User: The target is an Acinetobacter pyridine nucleotide-disulphide oxidoreductase dimerisation domain-containing protein.

Target sequence: MTIVGQSFQQLTQSKAEFVTGFVSYKNQGRAMVLGKNQGAVEVYIETATRKFLGSELFVESAEHMAHLLCWMISEGLSLDEILEKPFYHPTLEEGLRTAFKHARRQLE

Starting nanobody, numbered sequentially: QVQLQESGGGLVQAGDSLRLSCTTSGSTFNIKMVGWFRQAPGEEREFGASINYRGYTDYADSVKGRFTISRDNAKNTVYLQMNSLKAEDTAVYYCAARRILGVLTVSNANYWGQGTQVTVSS

Backbone model:
């Protein structure tokens, strides 16, 4: 398990108001080609500000996804700003867009 | 939609234990928190305990140490184990659910059960 930004535990303990975005890597296209189609990613979005707070990655070879997510945290990006970014196809990182879209649906 | 069904209420004596159950059904995948509130006659509905989908719990001071909230995901059921019951615990107990993580309150709960009566005689 890889943690970027604030963990679920930290957010819960601070009484943060947030939603979780989810993606399973079981059917993610590039993951299937590489034989790495196991696990999932969760992203945490604050409801009032729509800021990206953190992520927990339950996948193999999470390091490159985590590196990208660290830069998103460092830049203080909102959910909307993240979803405006290009996601290169085909990559494992493009699966992160699905998690952020899932969070967006819960805020609509 | 989501439906909440409480069970396990009844009449008990002070010092006894009782376990309440709240079973969720319907479109439950978006439920992030479940909790218990209670309302004594003539009083406002007050928070008792909550649990989020990862098992993190919160308790009102008045019940902390005596009540334990837990969940069984296979049964879509949340339990409230009530030990060392007192007459002031007499109330209708309501299950509530929320689609957002944070603090569960009367005003932000999305779904409510019908309530189950708990009466504690001295």
């Amino acid at each position: 398990m890889t943690i970027v930004g604030q963990s679920f535990q930290q957010l819960t303990q601070s009484k943060a108001e947030f939603v979780t975005g989810f993606v399973s890597y079981k059917n993610q296209g590039r993951a299937m080609v590489l034989g790495k189609n196991q696990g999932a990613v969760e992203v945490y979005i604050e409801t009032a500000t729509r800021k990206f707070l953190g992520s927990e990655l339950f996948v193999e070879s999470a390091e490159h996804m985590a590196h990208l997510l660290c830069w998103m945290i460092s830049e203080g990006l909102s959910l909307d700003e993240i979803l405006e970014k290009p996601f290169y196809h085909p990559t494992l990182e493009e699966g992160l867009r699905t998690a952020f879209k899932h969070a967006r649906r819960q805020l609509e | 939609q989501v439906q909440l069904q409480e069970s396990g209420g009844g009449l008990v004596q002070a010092g006894d234990s009782l376990r309440l159950s709240c079973t969720t059904s319907g479109s439950t995948f978006n439920i992030k928190m479940v909790g218990w509130f209670r309302q004594a006659p003539g009083e406002e509905r007050e928070f008792g305990a909550s649990i989020n989908y990862r098992g993190y719990t919160d308790y009102a001071d008045s019940v902390k140490g005596r009540f334990t909230i837990s969940r069984d995901n296979a049964k879509n059921t949340v339990y409230l184990q009530m030990n060392s019951l007192k007459a002031e615990d007499t109330a209708v107990y309501y299950c509530a659910a929320r689609r957002i993580l944070g603090v569960l309150t009367v005003s932000n709960a999305n779904y409510w059960g019908q309530g189950t009566q708990v009466t504690v005689s001295s």

All structures and binding effects here are computed, not measured.

Does the binder attach better after changing its arginine 54 to methionine?

Advisor: No, it is predicted to attach far less well. Arg54, in CDR2, lies against the target's Phe8, forms salt bridges with Glu42 and Glu56, and hydrogen-bonds to Tyr44. Uncharged methionine cannot make those bridges, which may explain why no reliable pose emerges.

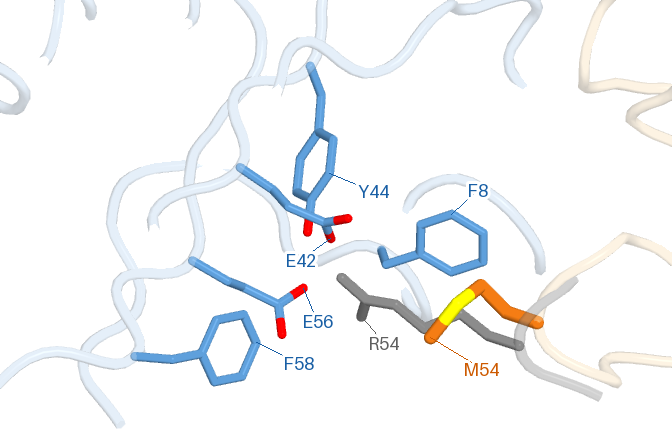
Arginine 54 to methionine near Phe8, Glu42, Tyr44 and Glu56, with the old side chain gray, the new orange and target residues blue. These views use one predicted model apiece and draw its polar contacts as dashes; only those that persist from model to model count as bonds in the text.

User: Is tyrosine 53 to histidine a gain or a loss?

Advisor: A predicted loss. Both rings rest on the target's Phe8, but the shorter histidine drops the hydrogen bond to Glu42, which probably matters in this starting pose.

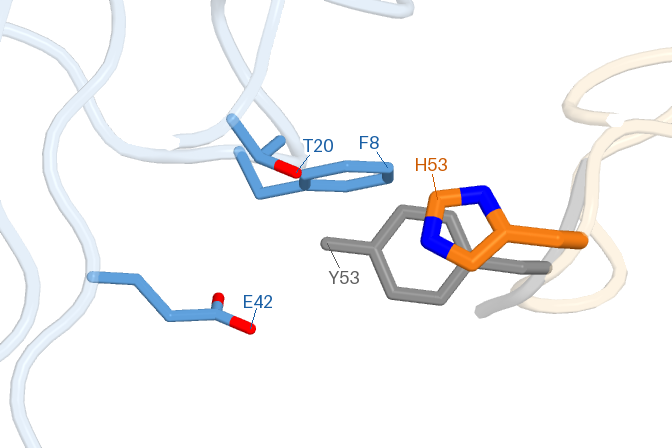
Tyrosine 53 to histidine near the target's Phe8, Thr20 and Glu42.

User: Does leucine 101 to tyrosine, in CDR3, hurt binding?

Advisor: No, it is predicted to help, and this variant becomes the incumbent. Tyrosine keeps leucine's packing on the target's Phe8 and Phe18 and its main-chain hydrogen bond with Phe18, and also reaches Thr20. The larger ring seems to cover this aromatic patch better. Elsewhere, the binder's Lys32 gains a hydrogen bond to Gln106, while its Tyr53 loses both contacts and its Arg54 lets go of Tyr44.

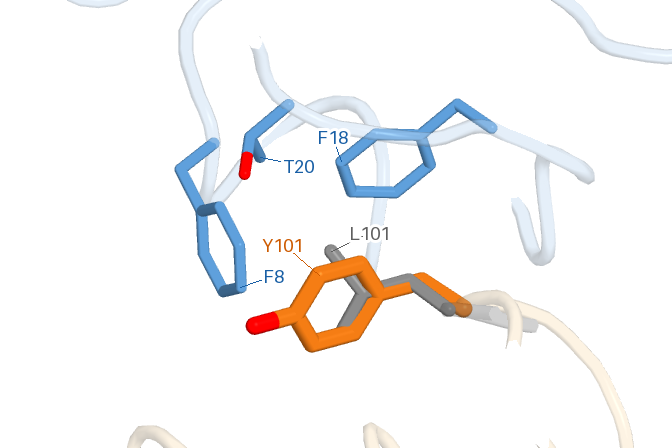
Leucine 101 to tyrosine near the target's Phe8, Phe18 and Thr20.

User: Does it attach better with valine 103 to proline?

Advisor: Yes, the predictions say so, and proline is carried forward. Both residues sit against the target's Lys15, though proline gives up a backbone hydrogen bond to Glu17. The contacts don't explain the gain; perhaps proline stiffens CDR3 in a useful shape.

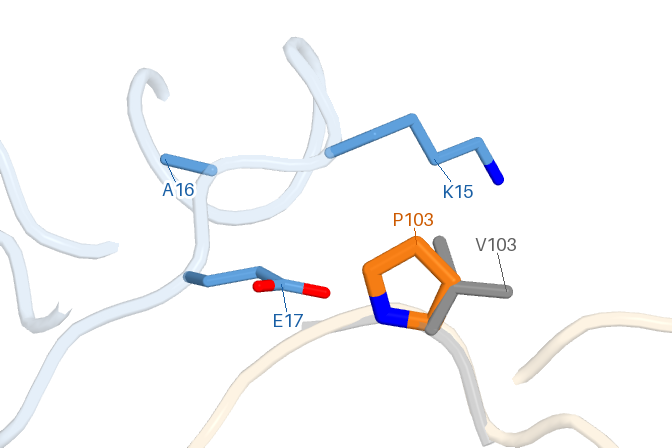
Valine 103 to proline near the target's Lys15, Ala16 and Glu17.

User: Is asparagine 30 to arginine, together with tyrosine 53 to threonine, a gain or a loss?

Advisor: A computed gain, and both changes join the incumbent. Asn30, in CDR1, only grazes the target's Gln106, and arginine finds no lasting partner. Position 53 is by now disengaged with either side chain. The contacts offer no explanation, and neither change can be credited alone.

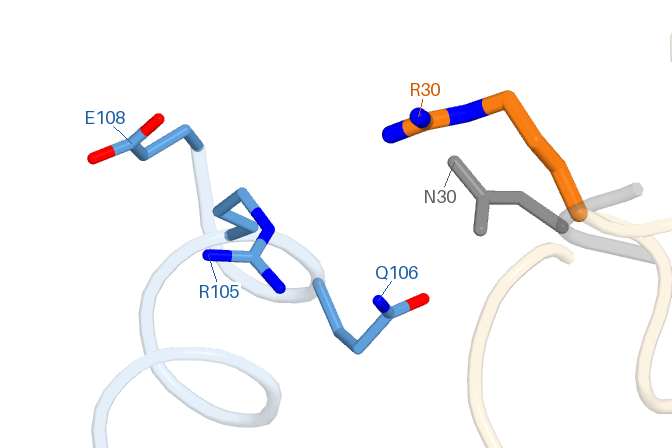
Asparagine 30 to arginine near the target's Arg105, Gln106 and Glu108.

User: Does asparagine 108 to glutamine hurt?

Advisor: Yes, predicted binding weakens. This CDR3 asparagine just brushes the target's Glu17, whereas the longer glutamine hydrogen-bonds to it. The contacts leave the loss unexplained, but an added bond evidently need not improve a design.

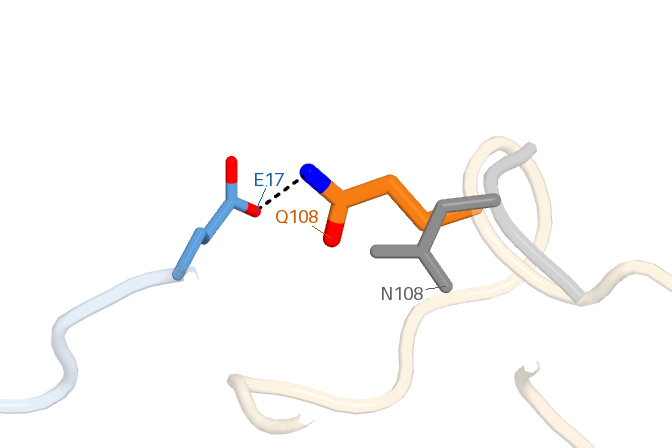
Asparagine 108 to glutamine beside the target's Glu17.

User: Does glycine 102 to arginine improve attachment?

Advisor: No, it is expected to attach far less well, and no trustworthy pose is found. Gly102 skims the target's Ala16 and Glu17. Despite that nearby acid, arginine may be too bulky, or CDR3 may need a backbone shape that glycine adopts more easily.

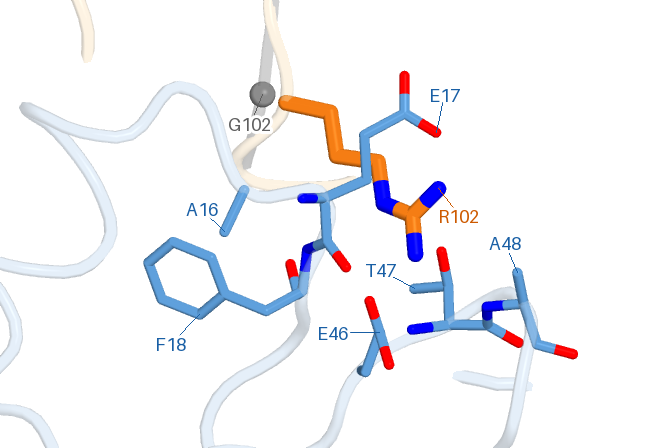
Glycine 102 to arginine, laid onto the incumbent's pose, near the target's Ala16, Glu17, Phe18 and Thr47.

User: Is tyrosine 101 to histidine a gain or a loss?

Advisor: A large predicted loss. Histidine retains the contacts with the target's Phe8 and Phe18, including the main-chain bond, but misses Thr20. The binder's Asp58 also loses its salt bridge with Lys15. New hydrogen bonds from the binder's Lys32, Asn52 and Arg54, to Gln106, Thr12 and Tyr44 respectively, do not compensate. A smaller, more polar ring probably suits this hydrophobic patch poorly.

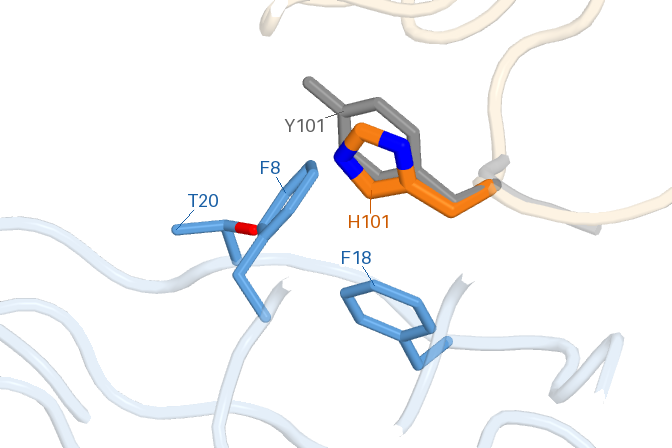
Tyrosine 101 to histidine near the target's Phe8, Phe18 and Thr20.

User: Does tyrosine 56 to proline hurt?

Advisor: Yes, badly, by prediction. This CDR2 tyrosine spreads over Phe8, Gln9 and Thr12 on a target helix, while proline reaches only Thr12. The binder's Ile100 picks up Glu17, but its Asp58 again parts from Lys15. Lost surface and a distorted loop are both plausible causes.

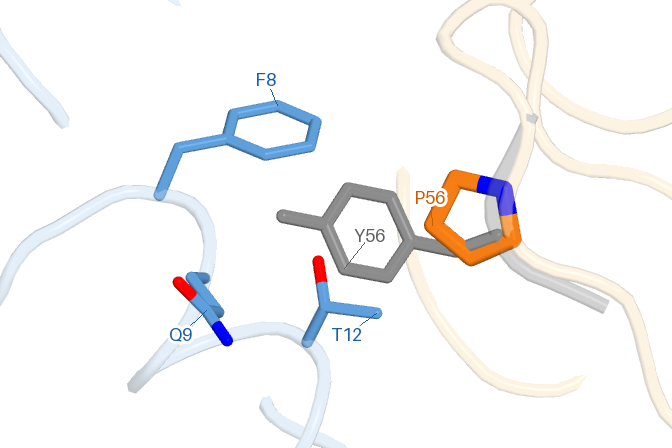
Tyrosine 56 to proline near the target's Phe8, Gln9 and Thr12.

User: Does it attach better after arginine 98 to tyrosine?

Advisor: No, the modelled attachment is much weaker. Arg98, in CDR3, forms a salt bridge with the target's Glu17, and neutral tyrosine holds no stable contact. The binder's Arg30 gains a hydrogen bond to the backbone of Arg105 and its Ile100 leans on Glu17, but these apparently cannot replace the charge pair.

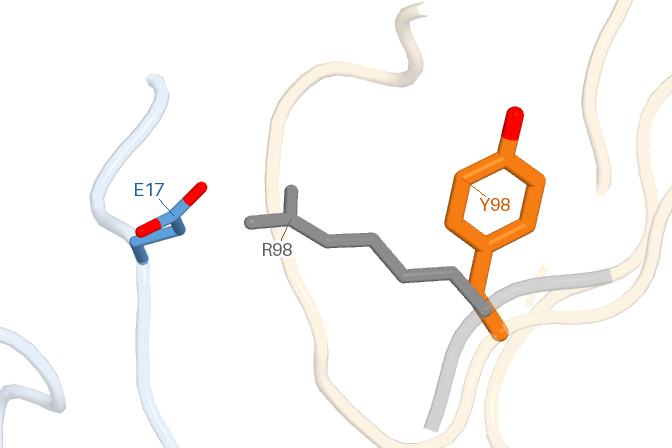
Arginine 98 to tyrosine beside the target's Glu17.

User: Is arginine 54 to tryptophan, with proline 103 to aspartate, a gain or a loss?

Advisor: A large computed loss. Tryptophan lies against the target's Phe8 and Glu42 but cannot form arginine's salt bridge to the latter. Aspartate scarcely reaches Lys15, where proline sat snugly, despite the opposite charges. The binder's Lys32 gains a hydrogen bond to Gln106. Either change could be responsible, or both.

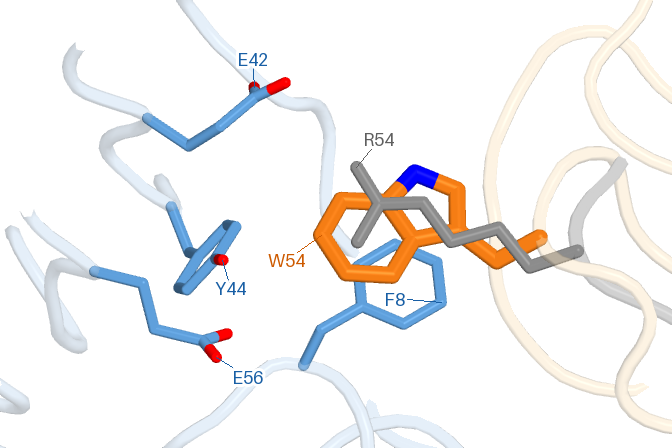
Arginine 54 to tryptophan near the target's Phe8, Glu42, Tyr44 and Glu56.

User: Does arginine 99 to lysine hurt?

Advisor: No, predicted binding is essentially unchanged, so the incumbent stays. Arg99, in CDR3, only grazes the target's Glu108, and lysine has no persistent contact. The charge is preserved, and there seems little to lose here.

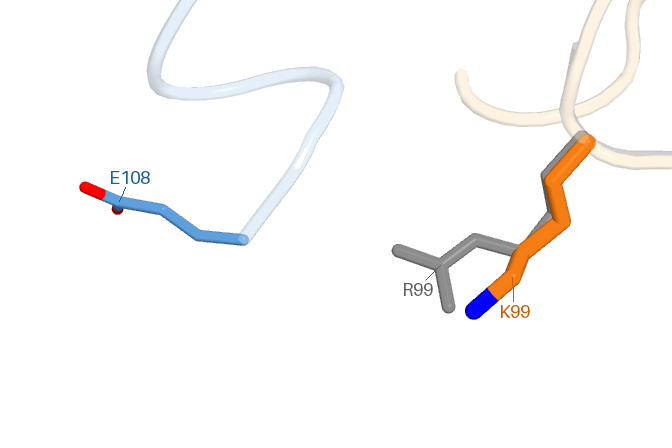
Arginine 99 to lysine beside the target's Glu108.

User: Does it attach better with arginine 54 to methionine and tyrosine 101 to valine?

Advisor: No, it is predicted to attach far less well, with no dependable pose. Methionine removes the charge facing the target's Glu42, and valine is probably too short to span Phe8, Phe18 and Thr20. Methionine alone already unsettles the starting design, so valine's share is unknown.

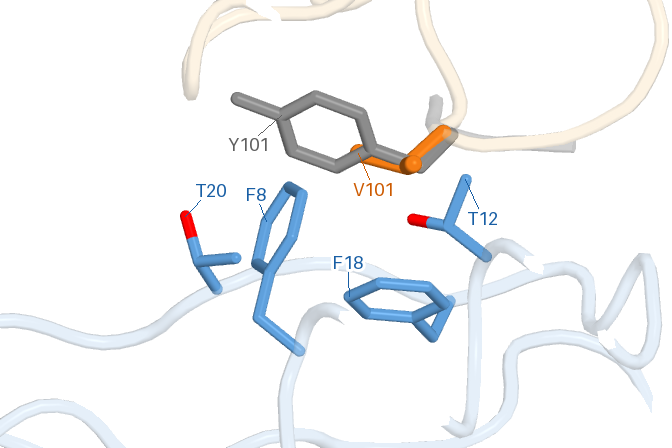
Tyrosine 101 to valine near the target's Phe8, Phe18 and Thr20.

User: Is isoleucine 100 to asparagine a gain or a loss?

Advisor: A large loss in the predictions. This CDR3 isoleucine nestles against the target's Val19 and Thr47, and asparagine keeps only Thr47. A polar amide is likely a poor partner for valine's hydrocarbon side chain.

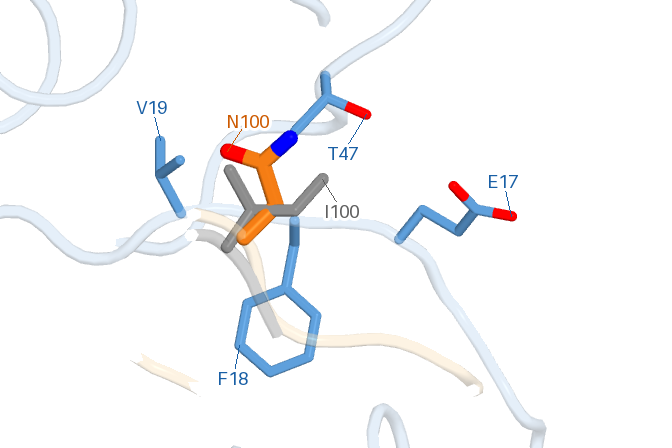
Isoleucine 100 to asparagine near the target's Val19 and Thr47.

User: Does arginine 54 to valine, with proline 103 to aspartate, hurt?

Advisor: Yes, predicted binding falls sharply. Valine still meets the target's Phe8 but offers Glu42 no charge, and aspartate again makes only glancing contact with Lys15. The two effects cannot be separated.

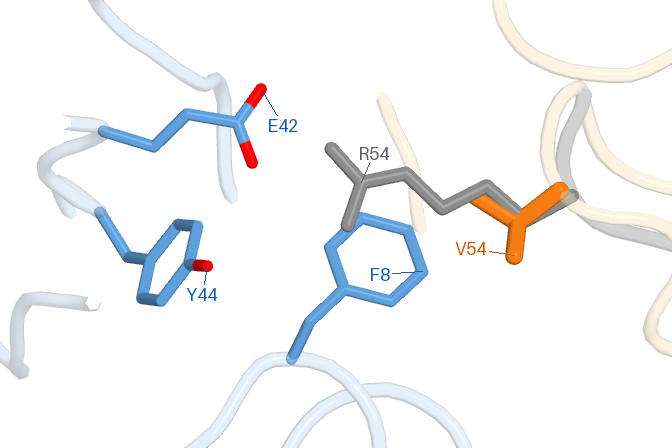
Arginine 54 to valine near the target's Phe8, Glu42 and Tyr44.

User: Does arginine 54 to glycine make it attach better?

Advisor: No, it is expected to attach less well. The salt bridge to the target's Glu42 goes, along with most of the contact with Phe8, though the binder's Asn52 gains a hydrogen bond to Thr12. The drop is milder than in the other variants at this position, for reasons the contacts don't reveal.

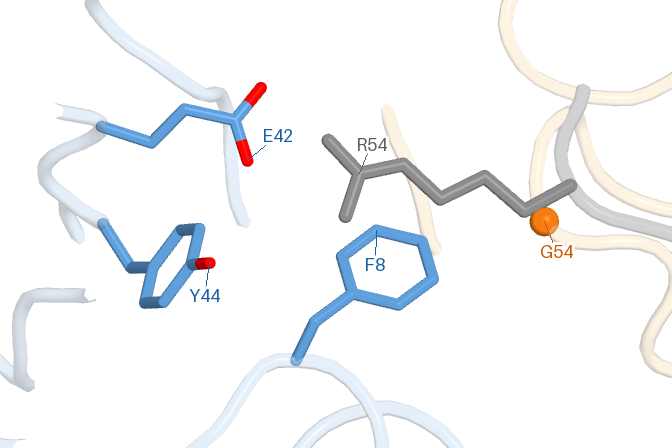
Arginine 54 to glycine near the target's Phe8, Glu42 and Tyr44.

User: Is arginine 54 to aspartate, with tyrosine 101 to tryptophan, a gain or a loss?

Advisor: A large predicted loss, with no credible pose. Aspartate would put a negative charge near the target's Glu42, and tryptophan might crowd the patch formed by Phe8, Phe18 and Thr20. Tryptophan never appears alone here, so its own effect remains open.

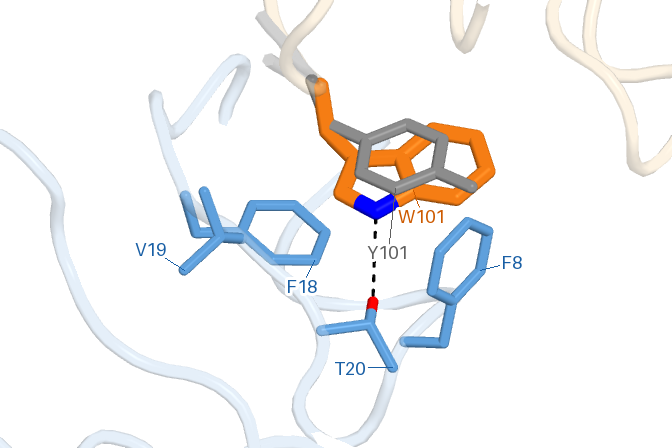
Tyrosine 101 to tryptophan near the target's Phe8, Phe18, Val19 and Thr20.

User: Which design comes out best, and what does this target want?

Advisor: The incumbent carrying asparagine 30 to arginine, tyrosine 53 to threonine, leucine 101 to tyrosine and valine 103 to proline. It is predicted to bind far better than the start, with a confidently modelled interface.

Its sequence: QVQLQESGGGLVQAGDSLRLSCTTSGSTFRIKMVGWFRQAPGEEREFGASINTRGYTDYADSVKGRFTISRDNAKNTVYLQMNSLKAEDTAVYYCAARRIYGPLTVSNANYWGQGTQVTVSS

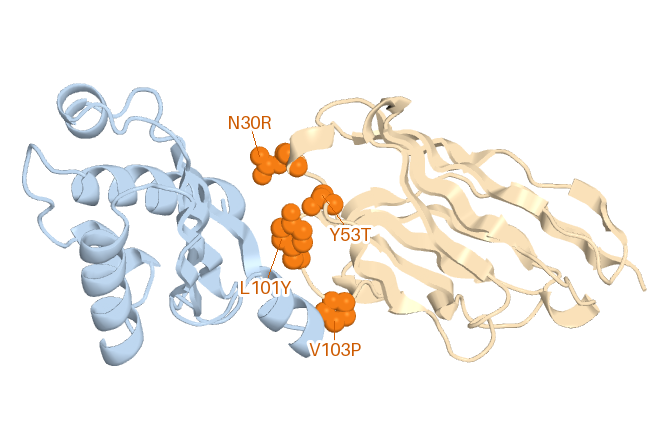
The final complex, with the target pale blue, the binder pale orange and the side chains that differ from the start as orange spheres.

The predictions favor a hydrophobic centre flanked by charge pairs. At binder position 101 they prefer tyrosine to leucine or histidine, covering the target's Phe8, Phe18 and Thr20 while its backbone bonds to Phe18. They also favor the broad ring of Tyr56 on the target's helix, a hydrophobic Ile100 against Val19 and Thr47, and Pro103 against Lys15.

Around that centre, the binder's Arg54 and Arg98 pair with the target's Glu42 and Glu17. Its Asp58 pairs with Lys15, though no variant tests that position directly. Position 99 accepts lysine, and Arg30 and Thr53 are favored as a pair without steady contacts.

The predictions argue against removing either salt-bridging arginine, placing smaller polar residues at 100 or 101, putting proline at 56 or glutamine at 108, and replacing Gly102 with a bulky residue such as arginine.